# Fitting a helical minibinder to release factor glutamine methyltransferase

The starting design was a 91-residue minibinder that rested two of its helices against release factor glutamine methyltransferase from Bacillota.

Target sequence: MAVTYNNLYLDIRQQLRCFGVEAATLEARELVCFGTNKSREELQRDGGLYASPELERQVRSLVDRRLAGEPVAYLIGEWEFYGLPLDISRDVLIPRPDTEVLAEEAIRYCKTLGECRVLDLCAGSGCVGLAVGAQVPQAKVVLGEISDAALKICRQNIRRNGLSGRVVPLRMDALDKPDKTLGEFQCIVSNPPYIPRGDIDGLDGSVRDYEPRLALDGGEDGLDFYRAVAEKWRDCLITGGRLYFEVGIGQADQVLRIMRSQGFGDIQIVKDTHEIPRVVFGTLCGEI

Starting binder sequence: MRRRRDDDDLFEDFLEDIFLYIFSFMGISLRQGEQYLRYLRRNNIPLSRRFRFLRSLIRSAMRSGSASSSDRRFFRYLLRYLRRFYDELRR

Co-folded model of the target and the binder:
Amino acid sequence: MAVTYNNLYLDIRQQLRCFGVEAATLEARELVCFGTNKSREELQRDGGLYASPELERQVRSLVDRRLAGEPVAYLIGEWEFYGLPLDISRDVLIPRPDTEVLAEEAIRYCKTLGECRVLDLCAGSGCVGLAVGAQVPQAKVVLGEISDAALKICRQNIRRNGLSGRVVPLRMDALDKPDKTLGEFQCIVSNPPYIPRGDIDGLDGSVRDYEPRLALDGGEDGLDFYRAVAEKWRDCLITGGRLYFEVGIGQADQVLRIMRSQGFGDIQIVKDTHEIPRVVFGTLCGEI
Amino acid sequence: MRRRRDDDDLFEDFLEDIFLYIFSFMGISLRQGEQYLRYLRRNNIPLSRRFRFLRSLIRSAMRSGSASSSDRRFFRYLLRYLRRFYDELRR
Repeated sequence: MAVTYNNLYLDIRQQLRCFGVEAATLEARELVCFGTNKSREELQRDGGLYASPELERQVRSLVDRRLAGEPVAYLIGEWEFYGLPLDISRDVLIPRPDTEVLAEEAIRYCKTLGECRVLDLCAGSGCVGLAVGAQVPQAKVVLGEISDAALKICRQNIRRNGLSGRVVPLRMDALDKPDKTLGEFQCIVSNPPYIPRGDIDGLDGSVRDYEPRLALDGGEDGLDFYRAVAEKWRDCLITGGRLYFEVGIGQADQVLRIMRSQGFGDIQIVKDTHEIPRVVFGTLCGEI
Repeated sequence: MRRRRDDDDLFEDFLEDIFLYIFSFMGISLRQGEQYLRYLRRNNIPLSRRFRFLRSLIRSAMRSGSASSSDRRFFRYLLRYLRRFYDELRR
């Protein structure tokens, strides 16, 4: 009849594992904490206490939605990226751990600079630009995003992380030429939509059915944003400034060639911990 | 089709973010800036008046001795950005 909080957690973890959820321990904890309105510390303390039938039903309802494919980040409405707590809704791509490679490389570069301006194009939740703002006190960051709903999430995350004086969200279409008055940046970083349009229907159901298509669709060959940003947004980059892209599997060489054709040099490919190319970046070659 | 209330909320949010950005440029603390914005909200100051206040503030920042050429270009961009959004809201 009644179940302890710890036994509820263990049962849910087993259900998620049997379903094939890779991070079942993390997700079970998040779902039980959220559904019972307990912090991690409170759940640990109260593990031997019985959960009411009402709380058990609430948690199991969340688990049912998760097993139907809804991502845990959307169920609980938040996630973590580069140590930052982020508000998350279906209006934004869920920050991926692999995207921390992009943030790390941009942060490493920006730390070598004095005061600098950074542009995060296709900001989504704002995770990359916010990581730069949080780690590089001398940086001023623009979060460029086309979706008004995603811009609301960006604002919430700017405020949640105490960055309102140095980070500003602005509506921008990365496929269009930037306004000439936008000025010059030392660093442009982007995790753009890069899935070939014809491949979207073959994605995992949790992504295909729940995450915004606008955040996934990179055009016919998946390269539309790489071409547009390298060609059109280089006018917003200082000579000697850097452009950083996250890339999808198999795209690194194509993105490198696109950037080279647009006057970028010293182009480098950075791999993630699984030795998969994840970031391509280059330096805008000067006319001096 | 977007609802007008949602657009007003979004525009208010952009105004406040840009206020805080410009306040920071001018050396006004985040706490003081947030208190000013709370005052505007509590007293139901119309968005049109808040926009006029922000425009004046941005112009003052552009005239300051610490504003670089790049700063003035970006501030001009912010004025154009806000004007476009405000005009769309009033349509």

Binder helix 1 ran along the target's D148, L151 and R155, offering D13 and D17 as acidic partners for the arginine, and continued toward the target loop at S164 and G165. Binder helix 4 laid F74, Y77, L78 and Y81 around the target's strand residue L170, which formed a hydrophobic patch with V142 and L182.

All structures and outcomes here came from a predictive model, not from measurement, and real binding may differ. Each trial mutated the best design so far, called the parent sequence, and was judged against it. Mutations always refer to the binder.

## Helix 4 and the surface around target L170

Trial 1 combined Y77->I + Y81->M and was far inferior by the score. In the parent sequence, Y77 lay against the target's L170, D179, T181 and L182, while Y81 covered L170 and R171 and hydrogen-bonded to the R171 backbone. The variant could not be placed reliably. Both replacements were hydrophobic, suggesting that greasiness alone could not stand in for the pair of rings.

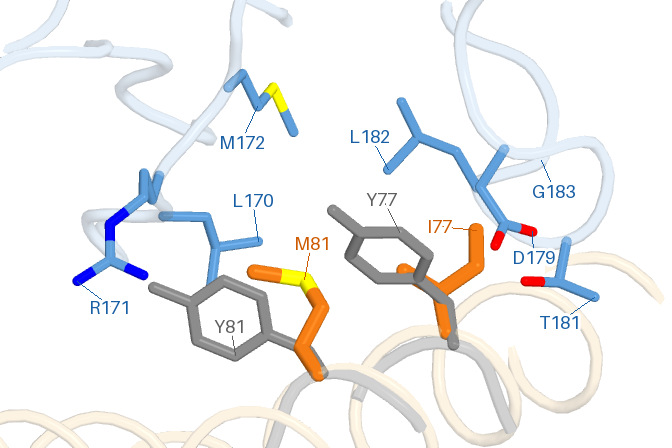
Y77->I + Y81->M overlaid on the parent pose, with old side chains gray, new ones orange and target residues, including L170, R171 and L182, blue. These views use one predicted model apiece and draw its polar contacts as dashes; a bond that most other predictions lack is treated as absent in the text.

The calculation strongly disfavored trial 2, L78->S + R84->Y. Binder L78 had touched the target's L170, R84 had only grazed D179, and the variant had no dependable pose. Putting a small polar serine beside a hydrophobic patch was a plausible cause, but the two mutations were not tested separately.

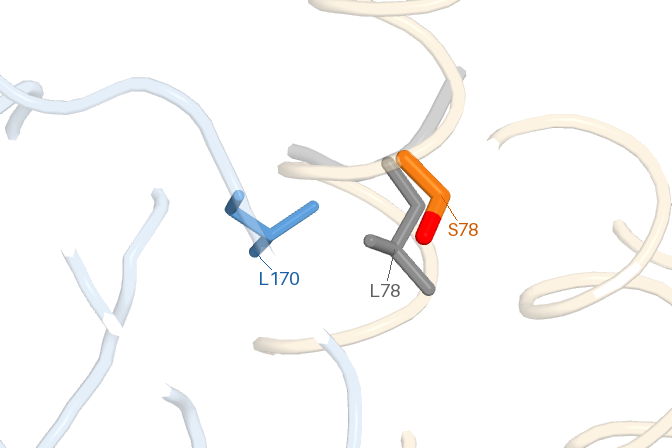
L78->S overlaid on the parent pose beside target L170.

## Along helices 1 and 4

Trial 3, L10->R + L20->F in helix 1, came out about level with the parent sequence. R10 kept the contact with the target's D148 and added a salt bridge to it, while F20 sat against S164 as the leucine had. Salt bridges near solvent often gain little because water already satisfies both charges, which may have applied here.

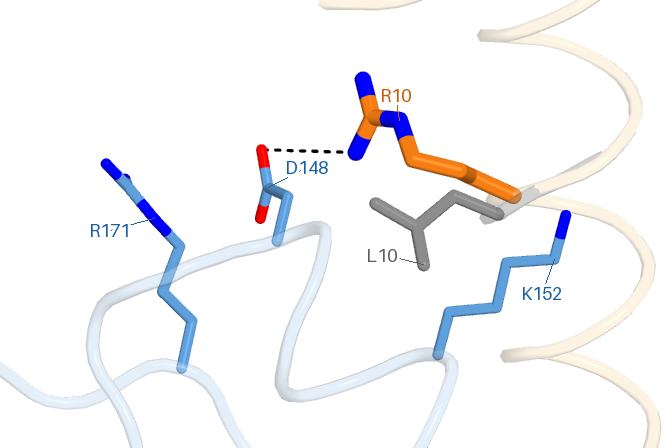
L10->R near target D148, K152 and R171.

Y77->S, in trial 4, was far inferior by the score. Serine could offer a hydroxyl but nothing like the ring that had spanned the target's L170 and the loop from D179 to L182, and no convincing pose emerged. This single mutation showed how heavily the predicted interface depended on that helix 4 tyrosine.

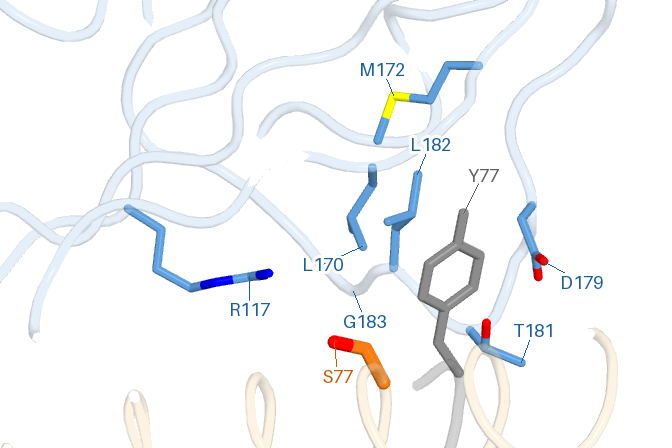
Y77->S with target L170, D179, T181 and L182.

Trial 5 made R2->S, and the calculation was essentially indifferent. At the beginning of helix 1, neither side chain kept a lasting contact with the target, so there was probably little to gain or lose.

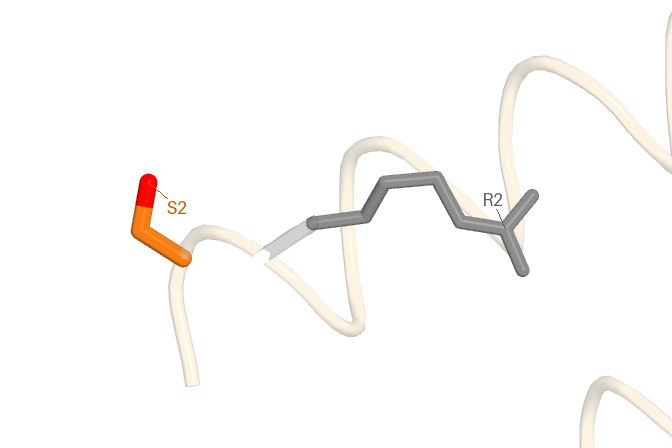
R2->S with the earlier binder overlaid on the new pose and no target residue near enough to draw.

In trial 6, Y77->R was heavily disfavored by the calculation. Arginine might in principle have paired with the target's nearby D179, but the tyrosine's contacts gave way to an uncertain placement of the binder. A long, flexible, charged side chain apparently could not replace a flat ring against the target's leucines.

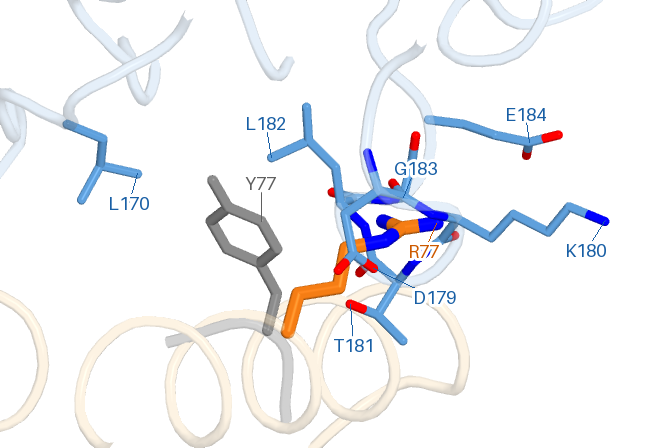
Y77->R overlaid on the parent pose near target L170, D179 and L182.

Trial 7 paired F14->Y + Y77->I and proved much inferior by the score. Binder F14 had rested on the target's L151, and Y77 on the patch around L170; no trustworthy pose was available to show their replacements' contacts. Suspicion fell on position 77, since every variant lacking that tyrosine had fared badly, though this pair alone could not settle it.

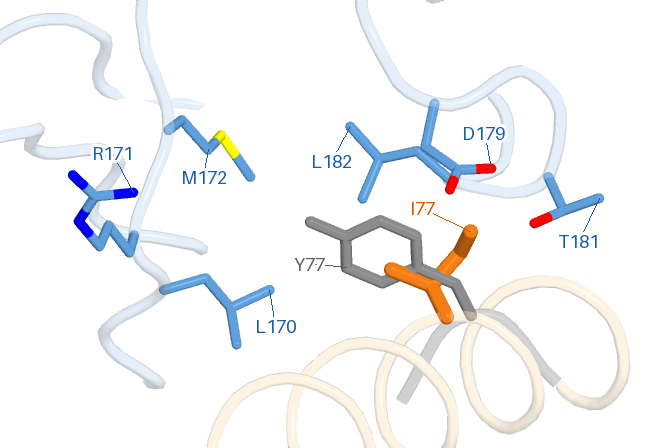
Y77->I among target L170, D179, T181 and L182.

The calculation also strongly disfavored trial 8, F74->M. From helix 4, the phenylalanine had reached the target's R117, V142, L170 and L182, whereas methionine retained only V142. Binder Y21 lost its contact with K140 as well. The broad ring seemed to join parts of the patch that a thin chain could not cover at once.

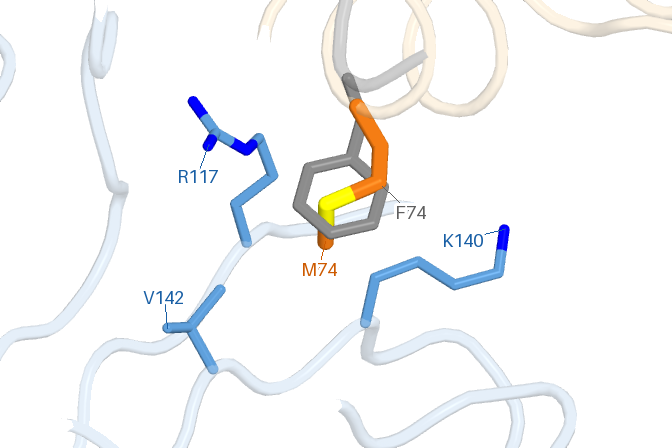
F74->M near target R117, K140 and V142, with the earlier binder overlaid on the new pose.

Trial 9 took F14->Y alone, and it was superior by the score. Where phenylalanine had met only the target's L151, tyrosine also lay against R155 and hydrogen-bonded to D148. Elsewhere, binder R73 gained a contact with G183. A ring with a polar tip probably suited this mixed surface, where a leucine sat between charged residues. The result also pointed to Y77->I as the trouble in trial 7. Y14 became part of the parent sequence.

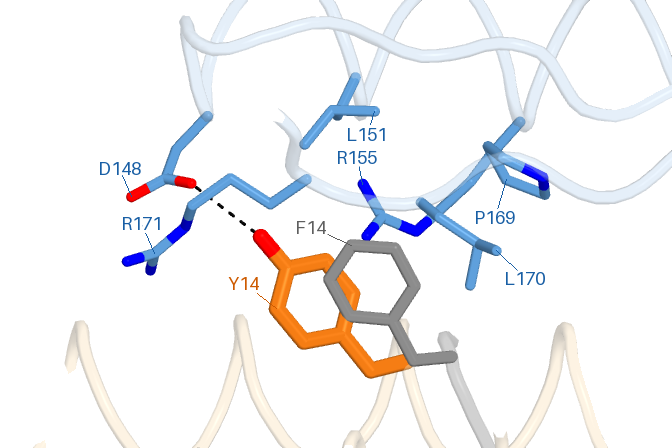
F14->Y beside target D148, L151 and R155.

## Helix 1 and the loop around target G165

S24->N made no appreciable difference in trial 10. Serine and asparagine both rested against the target's G165, so one small polar residue appeared to serve as well as the other. The parent sequence kept its serine.

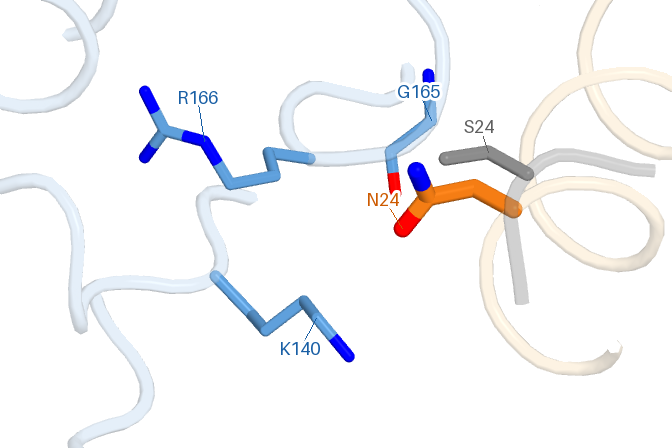
S24->N near target K140, G165 and R166.

Trial 11, Y21->W + S24->N, was favored by the calculation. In the current parent sequence, Y21 touched the target's G165, R166 and V168. Tryptophan kept R166 and V168 and exchanged G165 for the strand residues K140 and V167. Binder N24 stayed on G165, and L30 in helix 2 gained a contact with S164.

Because S24->N alone had been neutral, the gain probably came from the larger indole ring spreading across the strands, although help from the asparagine could not be excluded. Both mutations were carried forward.

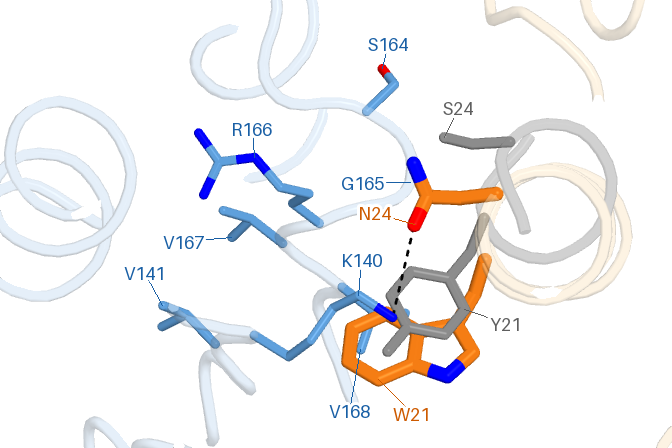
Y21->W + S24->N against target K140, G165, R166, V167 and V168.

## Helix 4 and the loop around target T181

With R73->S, trial 12 roughly tied the parent sequence and was not kept. Arginine had hydrogen-bonded to the backbone of the target's K180 and leaned on G183. Serine bonded to the T181 backbone instead, and that alternative hold on the loop may have offset the loss.

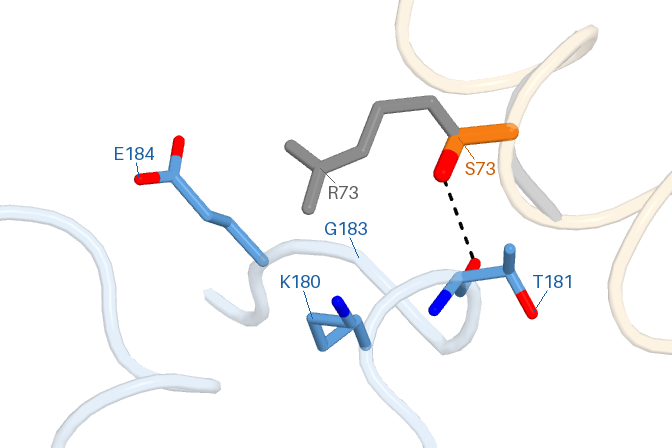
R73->S beside target K180, T181 and G183.

Trial 13 tried R73->E, which was inferior by the score. Glutamate lost the hydrogen bond to the target's K180 and merely brushed T181 and G183. Unlike arginine or serine, a charged glutamate side chain cannot donate a hydrogen bond, and the target's E184 may have repelled it. Loss of positive charge alone was an unlikely explanation, since serine had been tolerated.

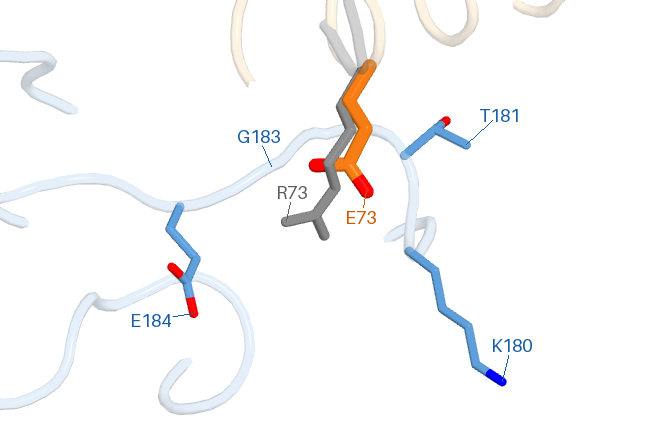
R73->E beside target T181, G183 and E184.

## Both helices around target L170 and R171

The calculation favored Y81->F in trial 14. Phenylalanine stayed on the target's L170 but gave up the tyrosine's contact with R171, including the backbone hydrogen bond. Binder Y14 now bonded to that backbone and reached L170 too. Farther away, binder R73 gained a salt bridge with E184, while binder E16 lost its bridge with R159.

One reading is that the two tyrosines had competed for the same backbone site, and removing the hydroxyl at position 81 let Y14 move in while a ring still covered the leucine. F81 joined the parent sequence.

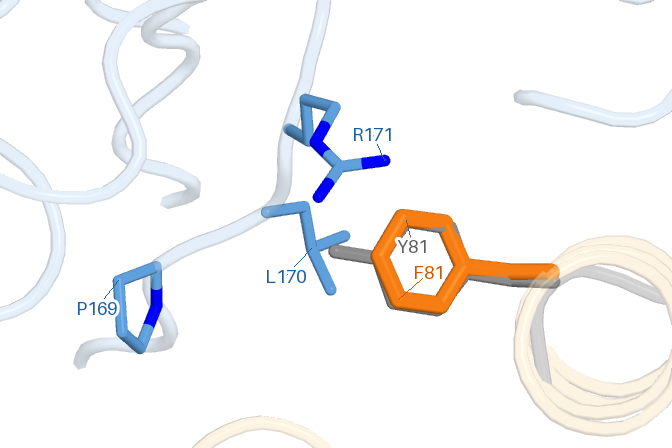
Y81->F next to target P169, L170 and R171.

Trial 15, L10->I, left the score about where it was. By now this helix 1 leucine only skimmed the target's D148, R155 and R171, and isoleucine just grazed D148. As in trial 3, the position behaved like a tolerant edge of the interface. Leucine stayed.

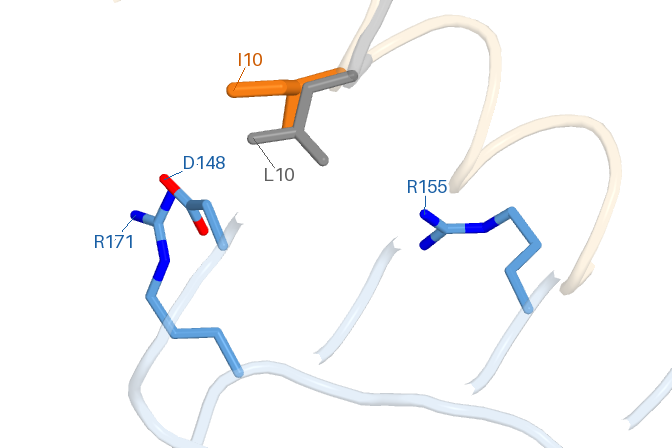
L10->I near target D148, R155 and R171.

F74->L + F85->D, both in helix 4, made trial 16 far inferior by the score. Binder F74 had covered the target's hydrophobic patch and F85 had lain against R171, but the variant had no reliable placement. Any attraction between aspartate and that arginine was evidently insufficient. Trial 8 made the loss of F74 a reasonable suspect, though either mutation could have contributed.

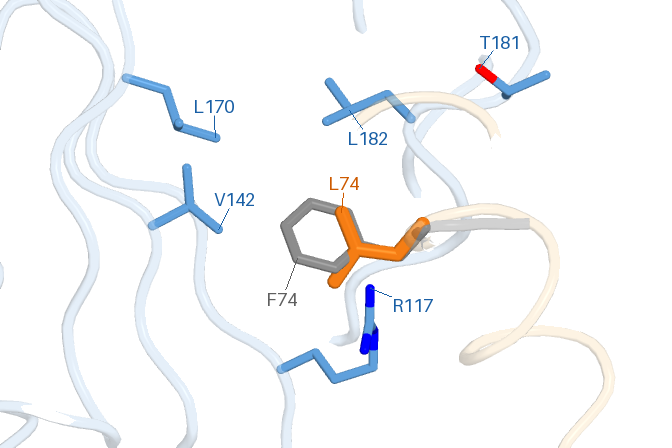
F74->L overlaid on the parent pose among target R117, V142, L170 and L182.

In trial 17, F74->Y was strongly disfavored by the calculation. The ring that had fitted among the target's R117, V142, L170 and L182 remained, yet an added hydroxyl left the pose unresolved. There may have been no room or polar partner for it, although there were no dependable contacts to confirm this.

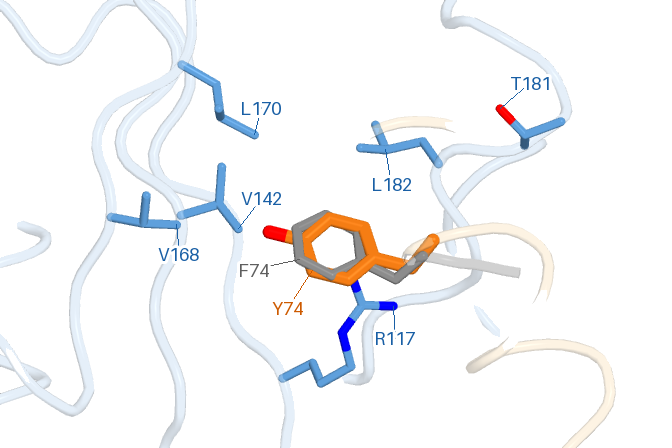
F74->Y among target R117, V142, L170 and L182.

## The interface as a whole

The best design came from trial 14 and carried F14->Y + Y21->W + S24->N + Y81->F. It was far superior to the starting design by the score, and its interface was predicted with confidence.

Final binder sequence: MRRRRDDDDLFEDYLEDIFLWIFNFMGISLRQGEQYLRYLRRNNIPLSRRFRFLRSLIRSAMRSGSASSSDRRFFRYLLRFLRRFYDELRR

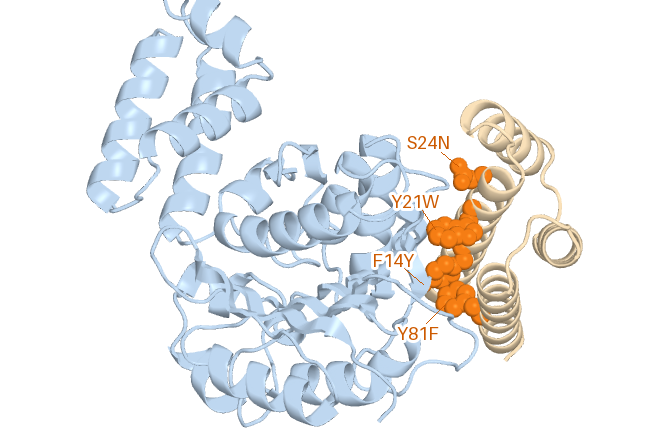
The whole final complex, with the target pale blue, the binder pale orange and side chains that differ from the start as orange spheres.

For this target, the predictions favored aromatic rings on helix 4 over the patch formed by V142, L170 and L182. Binder position 74 did best with phenylalanine, position 77 with tyrosine, and position 81 with phenylalanine in preference to tyrosine. Binder L78 and F85 extended that surface over the target's L170 and R171, though neither was tested alone.

On helix 1, the predictions favored tyrosine at 14, where it could hydrogen-bond to the target's R171 backbone, and tryptophan at 21, introduced alongside N24, across the strands at K140 and V168. Complementary charges surrounded these rings in the final model: binder D13 and D17 met target R155, D71 met R117, R73 met E184, and R80 and R84 met D179. Binder positions 2, 10, 20 and 24 tolerated the mutations tried.

The changes to avoid, according to the predictions, were nonaromatic replacements at 74 or 77, a hydroxyl on the ring at 74, and glutamate at 73, where hydrogen-bond donors did better. Phenylalanine and tyrosine had to be chosen site by site: the same hydroxyl was favored at 14, better removed at 81 and strongly disfavored at 74.